# Reshaping a nanobody interface against a MazG domain protein

The target is the NTP pyrophosphohydrolase MazG putative catalytic core domain-containing protein from Actinomycetes.

Target sequence: MTSDAARDLVAISAWLDAHNGTRDPEAITWARIAKVSEEHGEAVAAFIGATGQNPRKGVTHTLDDVVDELLDVAVTALGAVEHLRGNRGEALDLLAAKIARVADRTRHAPAVSPTAHPTAPTP

Starting nanobody sequence: QVQLQESGGGLVQPGGSLRLSCAASGSISSINEMGWYRQPPGKQREWVATITNSGIAVYADSVKGRFAISRDNAKNTVYLQMNDLKPEDTAVYYCNAFMVLSSSWGQGTQVTVSS

The two are predicted to dock like this:
Amino acid sequence: MTSDAARDLVAISAWLDAHNGTRDPEAITWARIAKVSEEHGEAVAAFIGATGQNPRKGVTHTLDDVVDELLDVAVTALGAVEHLRGNRGEALDLLAAKIARVADRTRHAPAVSPTAHPTAPTP
Amino acid sequence: QVQLQESGGGLVQPGGSLRLSCAASGSISSINEMGWYRQPPGKQREWVATITNSGIAVYADSVKGRFAISRDNAKNTVYLQMNDLKPEDTAVYYCNAFMVLSSSWGQGTQVTVSS
Repeated sequence: MTSDAARDLVAISAWLDAHNGTRDPEAITWARIAKVSEEHGEAVAAFIGATGQNPRKGVTHTLDDVVDELLDVAVTALGAVEHLRGNRGEALDLLAAKIARVADRTRHAPAVSPTAHPTAPTP
Repeated sequence: QVQLQESGGGLVQPGGSLRLSCAASGSISSINEMGWYRQPPGKQREWVATITNSGIAVYADSVKGRFAISRDNAKNTVYLQMNDLKPEDTAVYYCNAFMVLSSSWGQGTQVTVSS
């Protein structure tokens, strides 16, 4: 299951490299990185649509659309990682290591002193 | 630096087959993937097929099912088996090696499909 996703990310990245292979390689790397910003903009547009913030259009999207656009951001970013790491299938392992480091930091963040009534829901 | 040497082009009748070869030398450990592009007469160069070092192959829609890319790691050589050739496959075929900050191209080999 995880190895299928790693293989598919490599194939996506190699496909993108191939379609851009007549262009300057540094420009391709910039374009791969910049695509993440484009996908993020689509996620913002989807959330604007889901909340109806354009009064002329109203609600035009769902929260499922926002989730899909955020997943497009993730796939695009992981594809760029594959590109930078030689399309060797490393991106998901690198992501897992990054998640573990972030999670460890949150477990070691300074604790808020216990209170008489906790701010989180009771067990 | 990566150097690429292509071979295998020629004249073939429609429905025929050809096998192109591309031998890589030099700094081959830096290659992300190798592939084939083609430039039909009067048209821009277009992508055909790509293979990664681990053997993952991807193809342009126009050649899926007819062309097969493969790699012999011992010889640092990539092959393009072209079957069921059509007149629209007529082009100069270029081998490409792609790295993060550079690429290398062969000089091209002519493939002509004509009755």

All structures and effects on binding described here are computed rather than measured, so they may be mistaken.

## CDR3 and its neighbouring loops

The first variant carries F98Y and S102D, both in the binder's CDR3 loop (numbering is sequential, not an antibody scheme), and ranks worse than the starting design. Phe98 rests against the target's Asp17, Pro25, Ile28 and His83, while binder Ser102 only grazes Pro25. After the swaps, the nanobody cannot be placed reliably. Tyrosine's hydroxyl may be hard to accommodate, or aspartate may be unwelcome near the target's acidic residues.

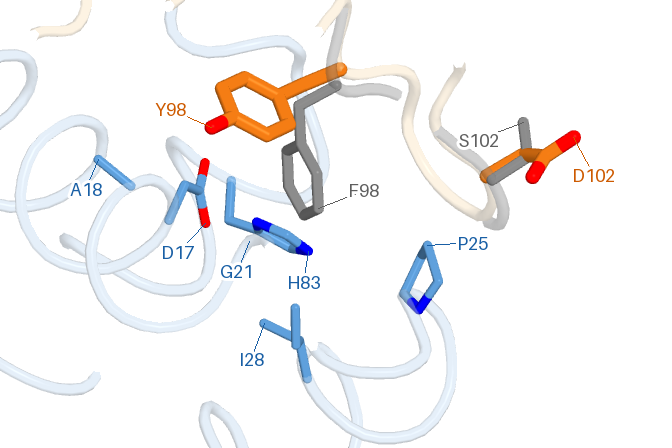
F98Y and S102D are overlaid on the earlier pose, with old side chains in gray, new ones in orange, and target residues including Asp17, Pro25, Ile28 and His83 in blue. Here and below, any dashes link polar atoms that lie close in one sampled model; a bond that most other predictions lack is treated as absent in the text.

Pairing N32M in CDR1 with S102V is predicted to be damaging. Binder Asn32 hydrogen-bonds to the backbone of target His83 and lies against Gly86 nearby. Methionine has no amide to make that bond, a plausible cost, although the variant gives no dependable pose in which to check.

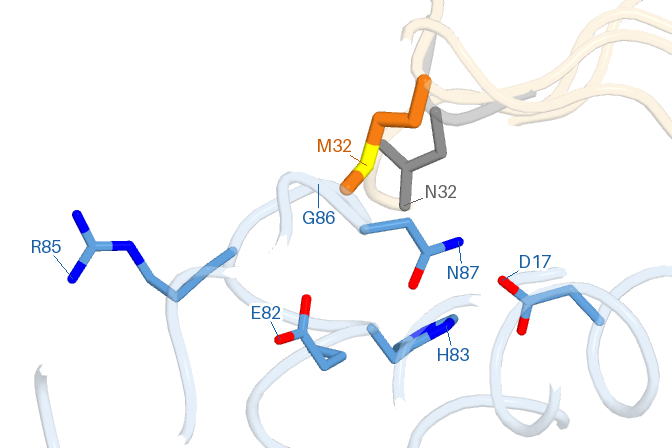
N32M is overlaid on the earlier pose near target His83, Gly86 and Asn87.

With F98E and S102D, the design ranks worse, and its position on the target is uncertain. Glutamate replaces a ring that covers the target's nonpolar Pro25 and Ile28, and it would bring negative charge close to target Asp17. Either could hurt, but so could S102D, which the first variant also carries.

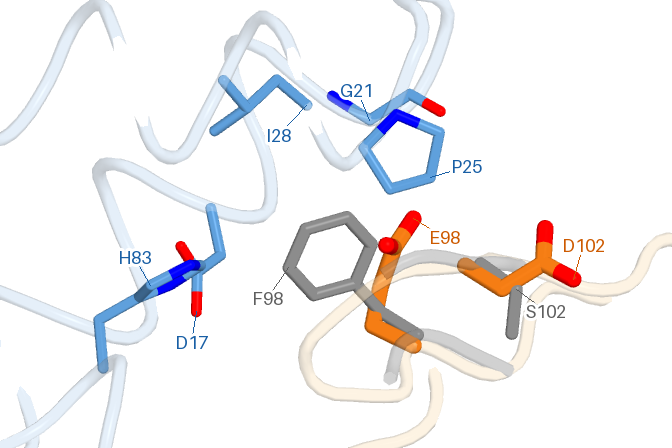
F98E and S102D are superimposed on the earlier pose beside target Asp17, Pro25 and Ile28.

The next variant combines T52V in CDR2 with V100R in CDR3 and ranks better. Thr52 hardly reaches the target's Val10 and Ala14, whereas Val52, similar in shape but with a methyl in place of the hydroxyl, settles against target Val10 and Asn87. Binder Val100 touches target Leu84 and makes a backbone hydrogen bond to Thr29; Arg100 instead hydrogen-bonds to the backbone of Leu84. Either change might outweigh the packing lost between binder Tyr37 and target Ala18. Both swaps are carried forward.

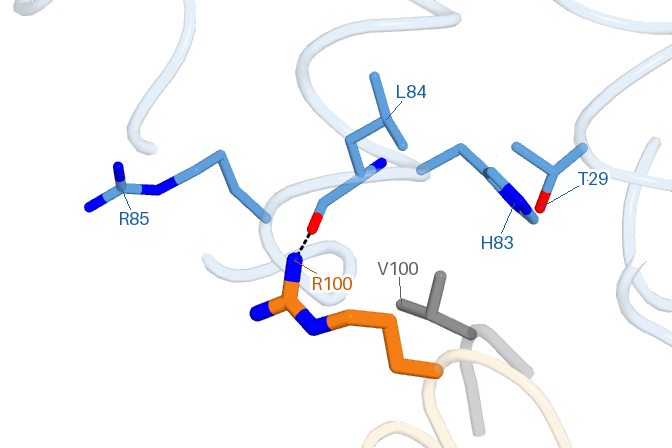
V100R is shown with target Thr29, His83, Leu84 and Arg85.

## CDR2 and the target helix around Ala11

I56V together with R100I ranks far worse than this new best design so far, and no trustworthy pose emerges. Ile56 in CDR2 lies across Arg7, Val10 and Ala11 of a target helix, and valine, one carbon smaller, may cover them less well. Isoleucine at binder position 100, meanwhile, has no side-chain donor to offer the backbone of target Leu84.

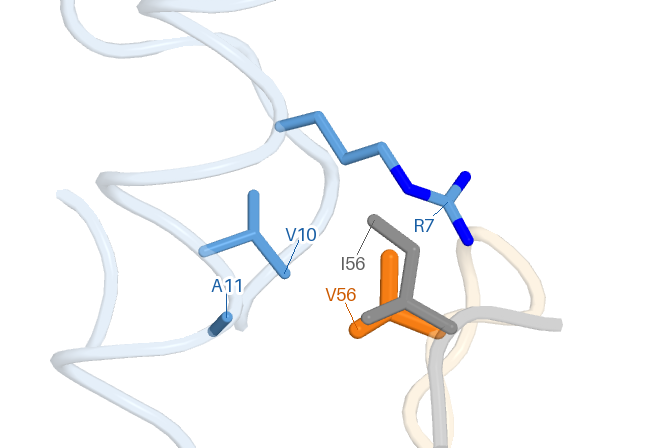
I56V is shown beside target Arg7, Val10 and Ala11.

The swaps V58T and N96S are predicted to be very damaging. Binder Val58 sits on the target's Ala11 and Ala14, while Asn96 in CDR3 has no consistent target contact. The variant has no reliable placement. Threonine may press a hydroxyl onto a nonpolar patch, though Asn96 could also matter indirectly by supporting its own loop.

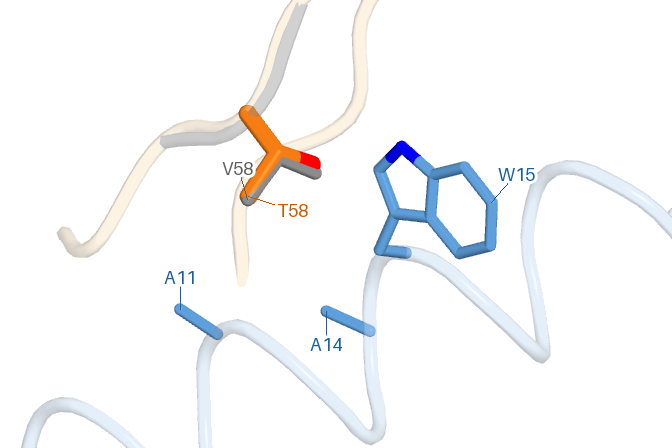
V58T is overlaid on the earlier pose next to target Ala11, Ala14 and Trp15.

Combining V58H with S102V gives a design that ranks far worse. Its binding mode is unresolved, so only the old contacts offer a clue. Histidine is larger and more polar than valine and may fit poorly against target Ala11 and Ala14. The faint contact between binder Ser102 and target Pro25 explains little.

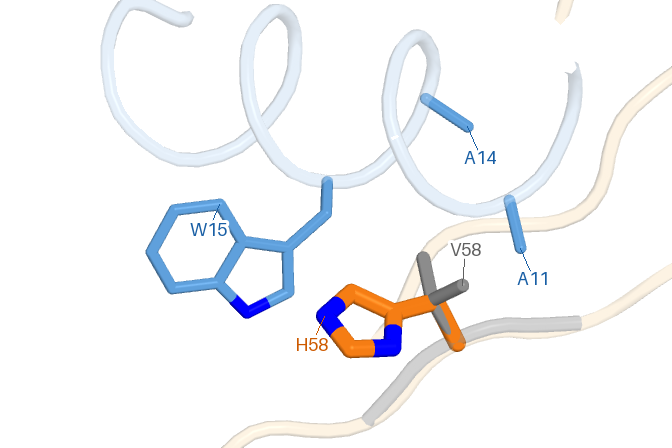
V58H is superimposed on the earlier pose with target Ala11, Ala14 and Trp15.

## The target surfaces around Arg88 and Pro25

A variant with N53W in CDR2 and F98L in CDR3 ranks better. Asn53 only brushes target Arg88, but Trp53 packs against it, and a broad aromatic ring generally makes a good partner for arginine. Binder Phe98, which by this stage packs only on target Ile28, gives way to a leucine that meets the target's Asp17 and Pro25. The more flexible side chain may sit more comfortably there, though the two contributions cannot be separated. This becomes the best design so far.

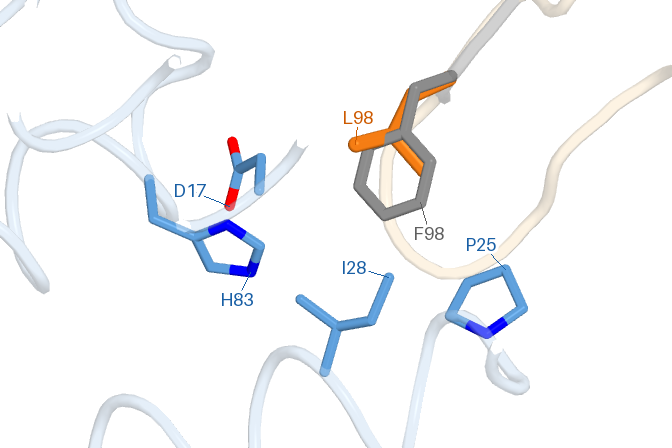
F98L is shown among target Asp17, Pro25, Ile28 and His83.

W53E plus S103Y is predicted to be damaging. The new contacts look attractive: Glu53 forms a salt bridge with target Arg88, and Tyr103 in CDR3 hydrogen-bonds to the backbone of target Arg23 and covers Pro25, which serine scarcely reached. However, the tryptophan packing is gone, as are the contacts of binder Arg45 with target Thr22 and binder Leu101 with target Glu26. Salt bridges often gain little where water competes for the charges, so the additions may not repay these losses.

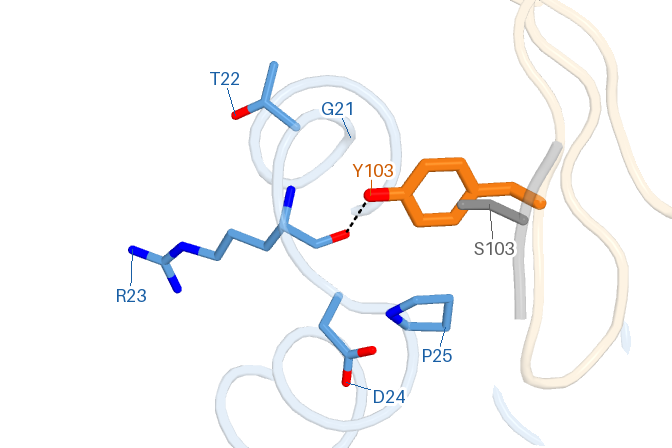
S103Y is shown along the target stretch from Gly21 to Pro25.

## Side-chain size across CDR2 and CDR3

With W53D and I56Y, the nanobody ranks far worse and finds no convincing pose. Aspartate could in principle pair with target Arg88, but it gives up the surface that tryptophan lays against it. Tyrosine may also be too bulky for isoleucine's place on the target's Arg7, Val10 and Ala11.

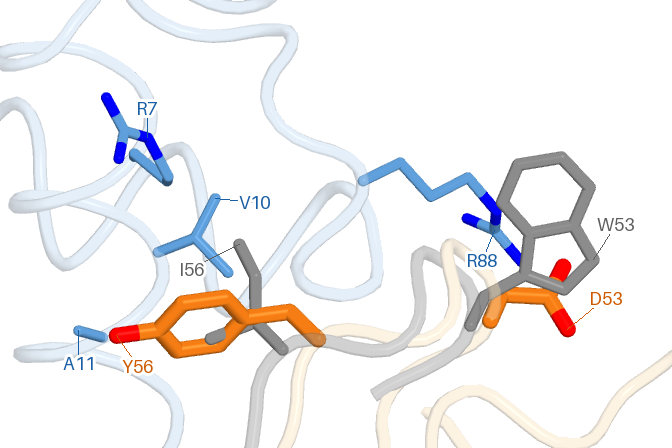
I56Y and W53D are shown with target Arg7, Val10, Ala11 and Arg88.

Introducing two tyrosines, V58Y and L98Y, is predicted to be severely damaging. They replace aliphatic side chains that fit against the target, Val58 on Ala11 and Ala14 and Leu98 on Asp17 and Pro25. Crowding at either site is a reasonable guess, but the modelled complex is too uncertain to confirm it.

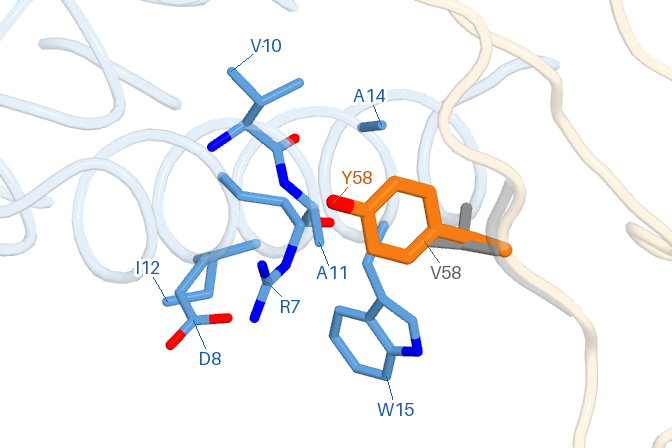
V58Y is overlaid on the earlier pose near target residues including Ala11, Ala14 and Trp15.

The variant bearing V52W and I56W ranks far worse, with no settled position on the target. Binder Val52 and Ile56 both touch target Val10, so the swaps put two very large rings over the same patch. A helix face offers little depth, and the rings might hold CDR2 away from it.

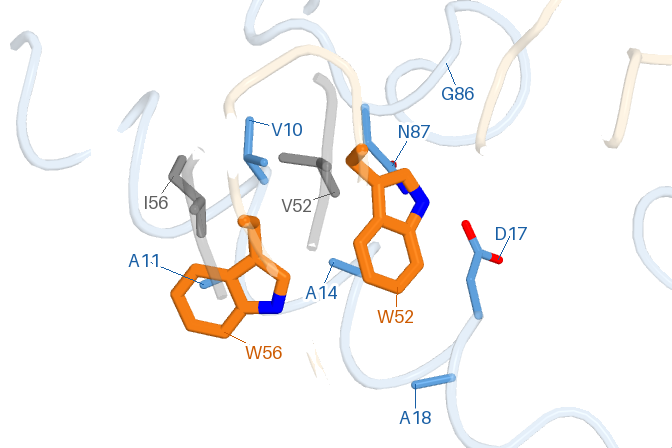
V52W and I56W are shown with target residues including Val10, Ala11, Ala14 and Asn87.

L98F restores the original phenylalanine alongside L101T, and the pair ranks worse. The ring now touches target Gly21 in place of leucine's partners, Asp17 and Pro25. Binder Thr101 loses leucine's contact with target Glu26 and only skims Pro25, and binder Glu33 stops packing against target Asp17. CDR3 seems to sit less snugly, through either swap or both.

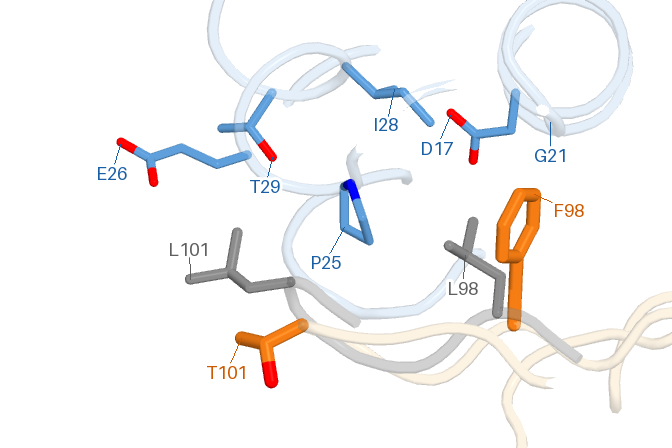
L98F and L101T are shown near target Asp17, Gly21, Pro25 and Glu26.

## CDR1 and the target loop around Asn87

N32D and V58A together are predicted to be highly damaging, and they leave the pose in doubt. In the best design so far, Asn32 rests on target Gly86, where aspartate would add a charge that may be poorly accommodated. Alanine trims the binder's contact surface for target Ala11 and Ala14. Smaller, larger and more polar replacements for Val58 have all appeared in much poorer variants, which suggests a close fit.

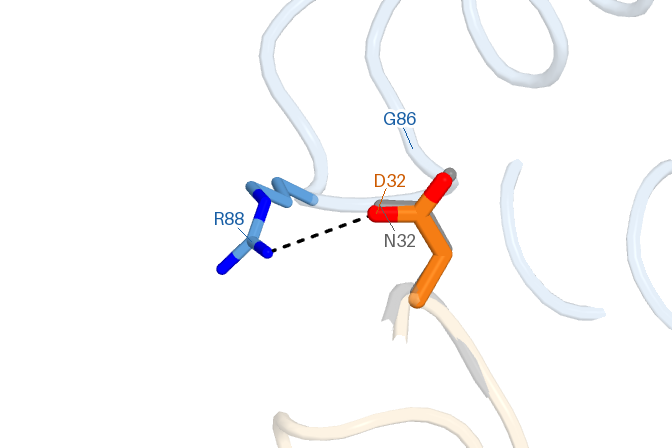
N32D is shown beside target Gly86 and Arg88.

E33N in CDR1 and L101F in CDR3 are predicted to be advantageous as a pair. Binder Glu33 hydrogen-bonds to target Asn87 but holds its negative charge close to target Asp17. Neutral Asn33 keeps the bond to Asn87 and also bonds to Asp17, turning a likely repulsion into an attraction. Binder Phe101 retains leucine's contact with target Glu26 and extends to Thr29 on the same helix. Both changes make chemical sense, and both join the best design so far.

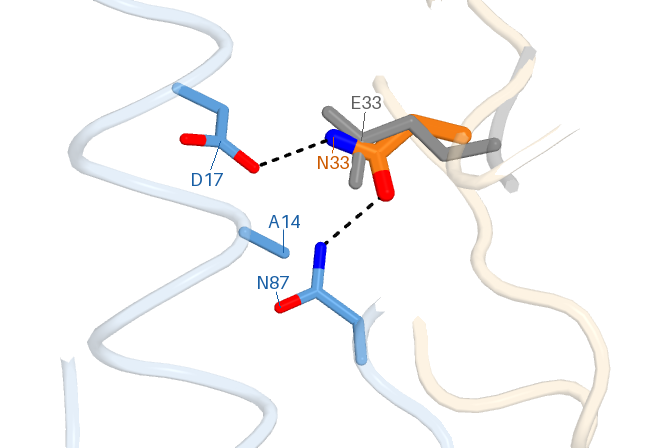
E33N is shown with target Ala14, Asp17 and Asn87.

## CDR3 against target Asp17 and Pro25

The combination of S29K and L98N ranks worse. At position 29 in CDR1, lysine makes only glancing contact with target Arg88, just as serine does. The clearer change is at binder position 98, where asparagine barely reaches target Asp17 and leaves Pro25. Asparagine is close to leucine in size, so nonpolar character may matter here.

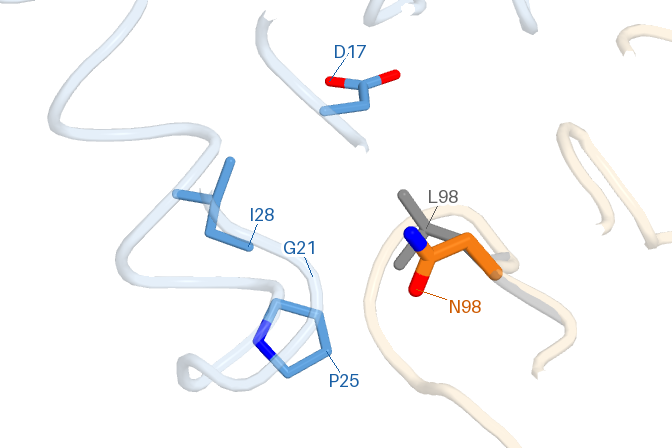
L98N is shown near target Asp17, Gly21, Pro25 and Ile28.

When L98V accompanies R100I, the design ranks far worse. The shorter Val98 makes no lasting contact with the target. Ile100 packs against target His83 and Leu84 but gives up arginine's hydrogen bond to the Leu84 backbone, and binder Phe101 loses target Thr29. The new packing apparently fails to make up for losses along the loop.

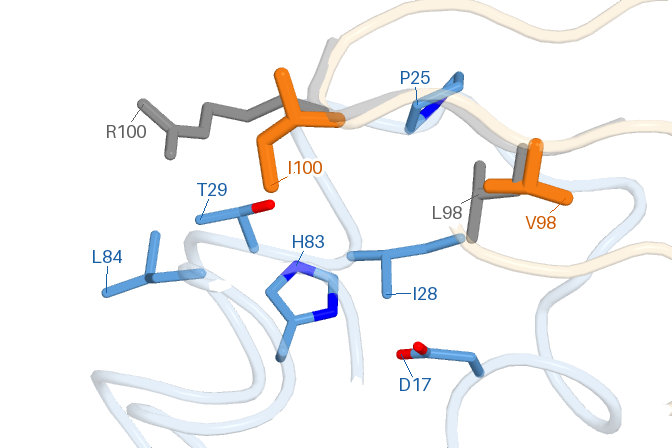
R100I and L98V are shown with target residues including Asp17, Pro25, His83 and Leu84.

L98G with S102T is predicted to be strongly damaging. Glycine has no side chain to replace leucine against target Asp17 and Pro25, and it may also loosen CDR3. Binder Thr102, like the serine before it, only grazes Pro25 and offers no evident compensation.

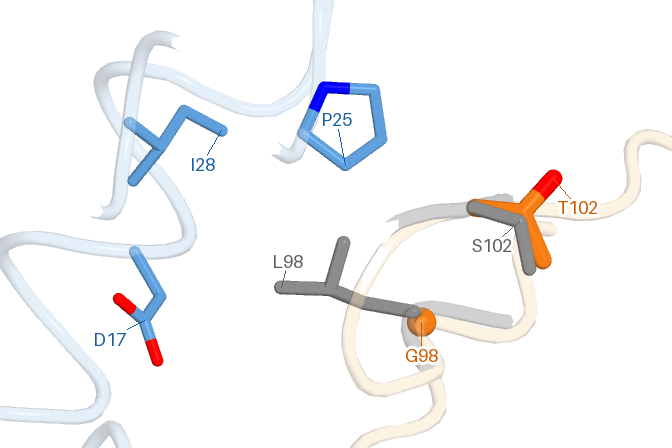
L98G and S102T are shown beside target Asp17, Pro25 and Ile28.

## The interface as a whole

The best design overall carries E33N, T52V, N53W, F98L, V100R and L101F. It ranks far better than the starting nanobody, and its interface is predicted with moderate confidence.

Final sequence: QVQLQESGGGLVQPGGSLRLSCAASGSISSINNMGWYRQPPGKQREWVATIVWSGIAVYADSVKGRFAISRDNAKNTVYLQMNDLKPEDTAVYYCNALMRFSSSWGQGTQVTVSS

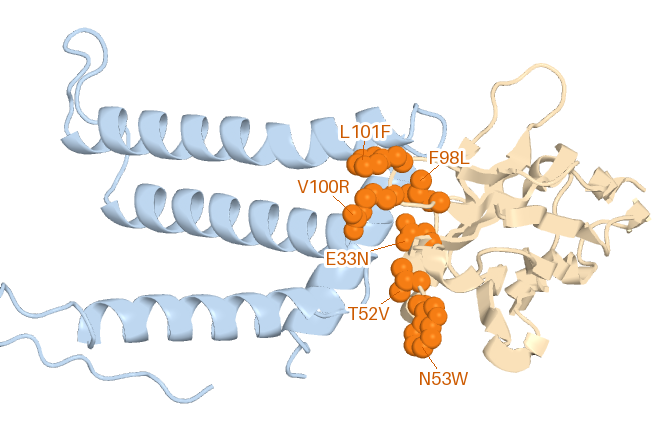
The whole final complex is shown with the target in pale blue, the binder in pale orange and the side chains that differ from the start as orange spheres.

Against the target helix bearing Val10, Ala11 and Ala14, the predictions favor branched, nonpolar side chains of modest size: Val52, Ile56 and Val58 in CDR2. The binder's framework extends this surface, with Trp47 on target Trp15 and Ala18, Tyr37 hydrogen-bonded to the Ala18 backbone, and both Tyr37 and Trp105 on target Thr22. No variant alters these framework residues, so their importance is inferred from contacts alone.

Around the target loop from Gly86 to Arg88, the favored binder has neutral amides at positions 32 and 33, with Asn33 linking target Asp17 and Asn87. A broad aromatic ring at binder position 53 lies against target Arg88, which also hydrogen-bonds to the backbone of binder Ile31. In CDR3, the predictions favor leucine at 98 to reach target Asp17 and Pro25, arginine at 100 to bond to the backbone of target Leu84, and phenylalanine at 101 to span target Glu26 and Thr29.

They argue against large rings at binder positions 52, 56 and 58, against trimming 56 or 58, and against small or polar residues at 98. They also discourage placing an acid beside target Asp17 or trading Trp53 for one, and no variant that replaces binder Ser102 comes out ahead. Because every swap comes with a partner, these preferences are inferences, best supported at positions such as 56, 58 and 98, where several different variants point the same way.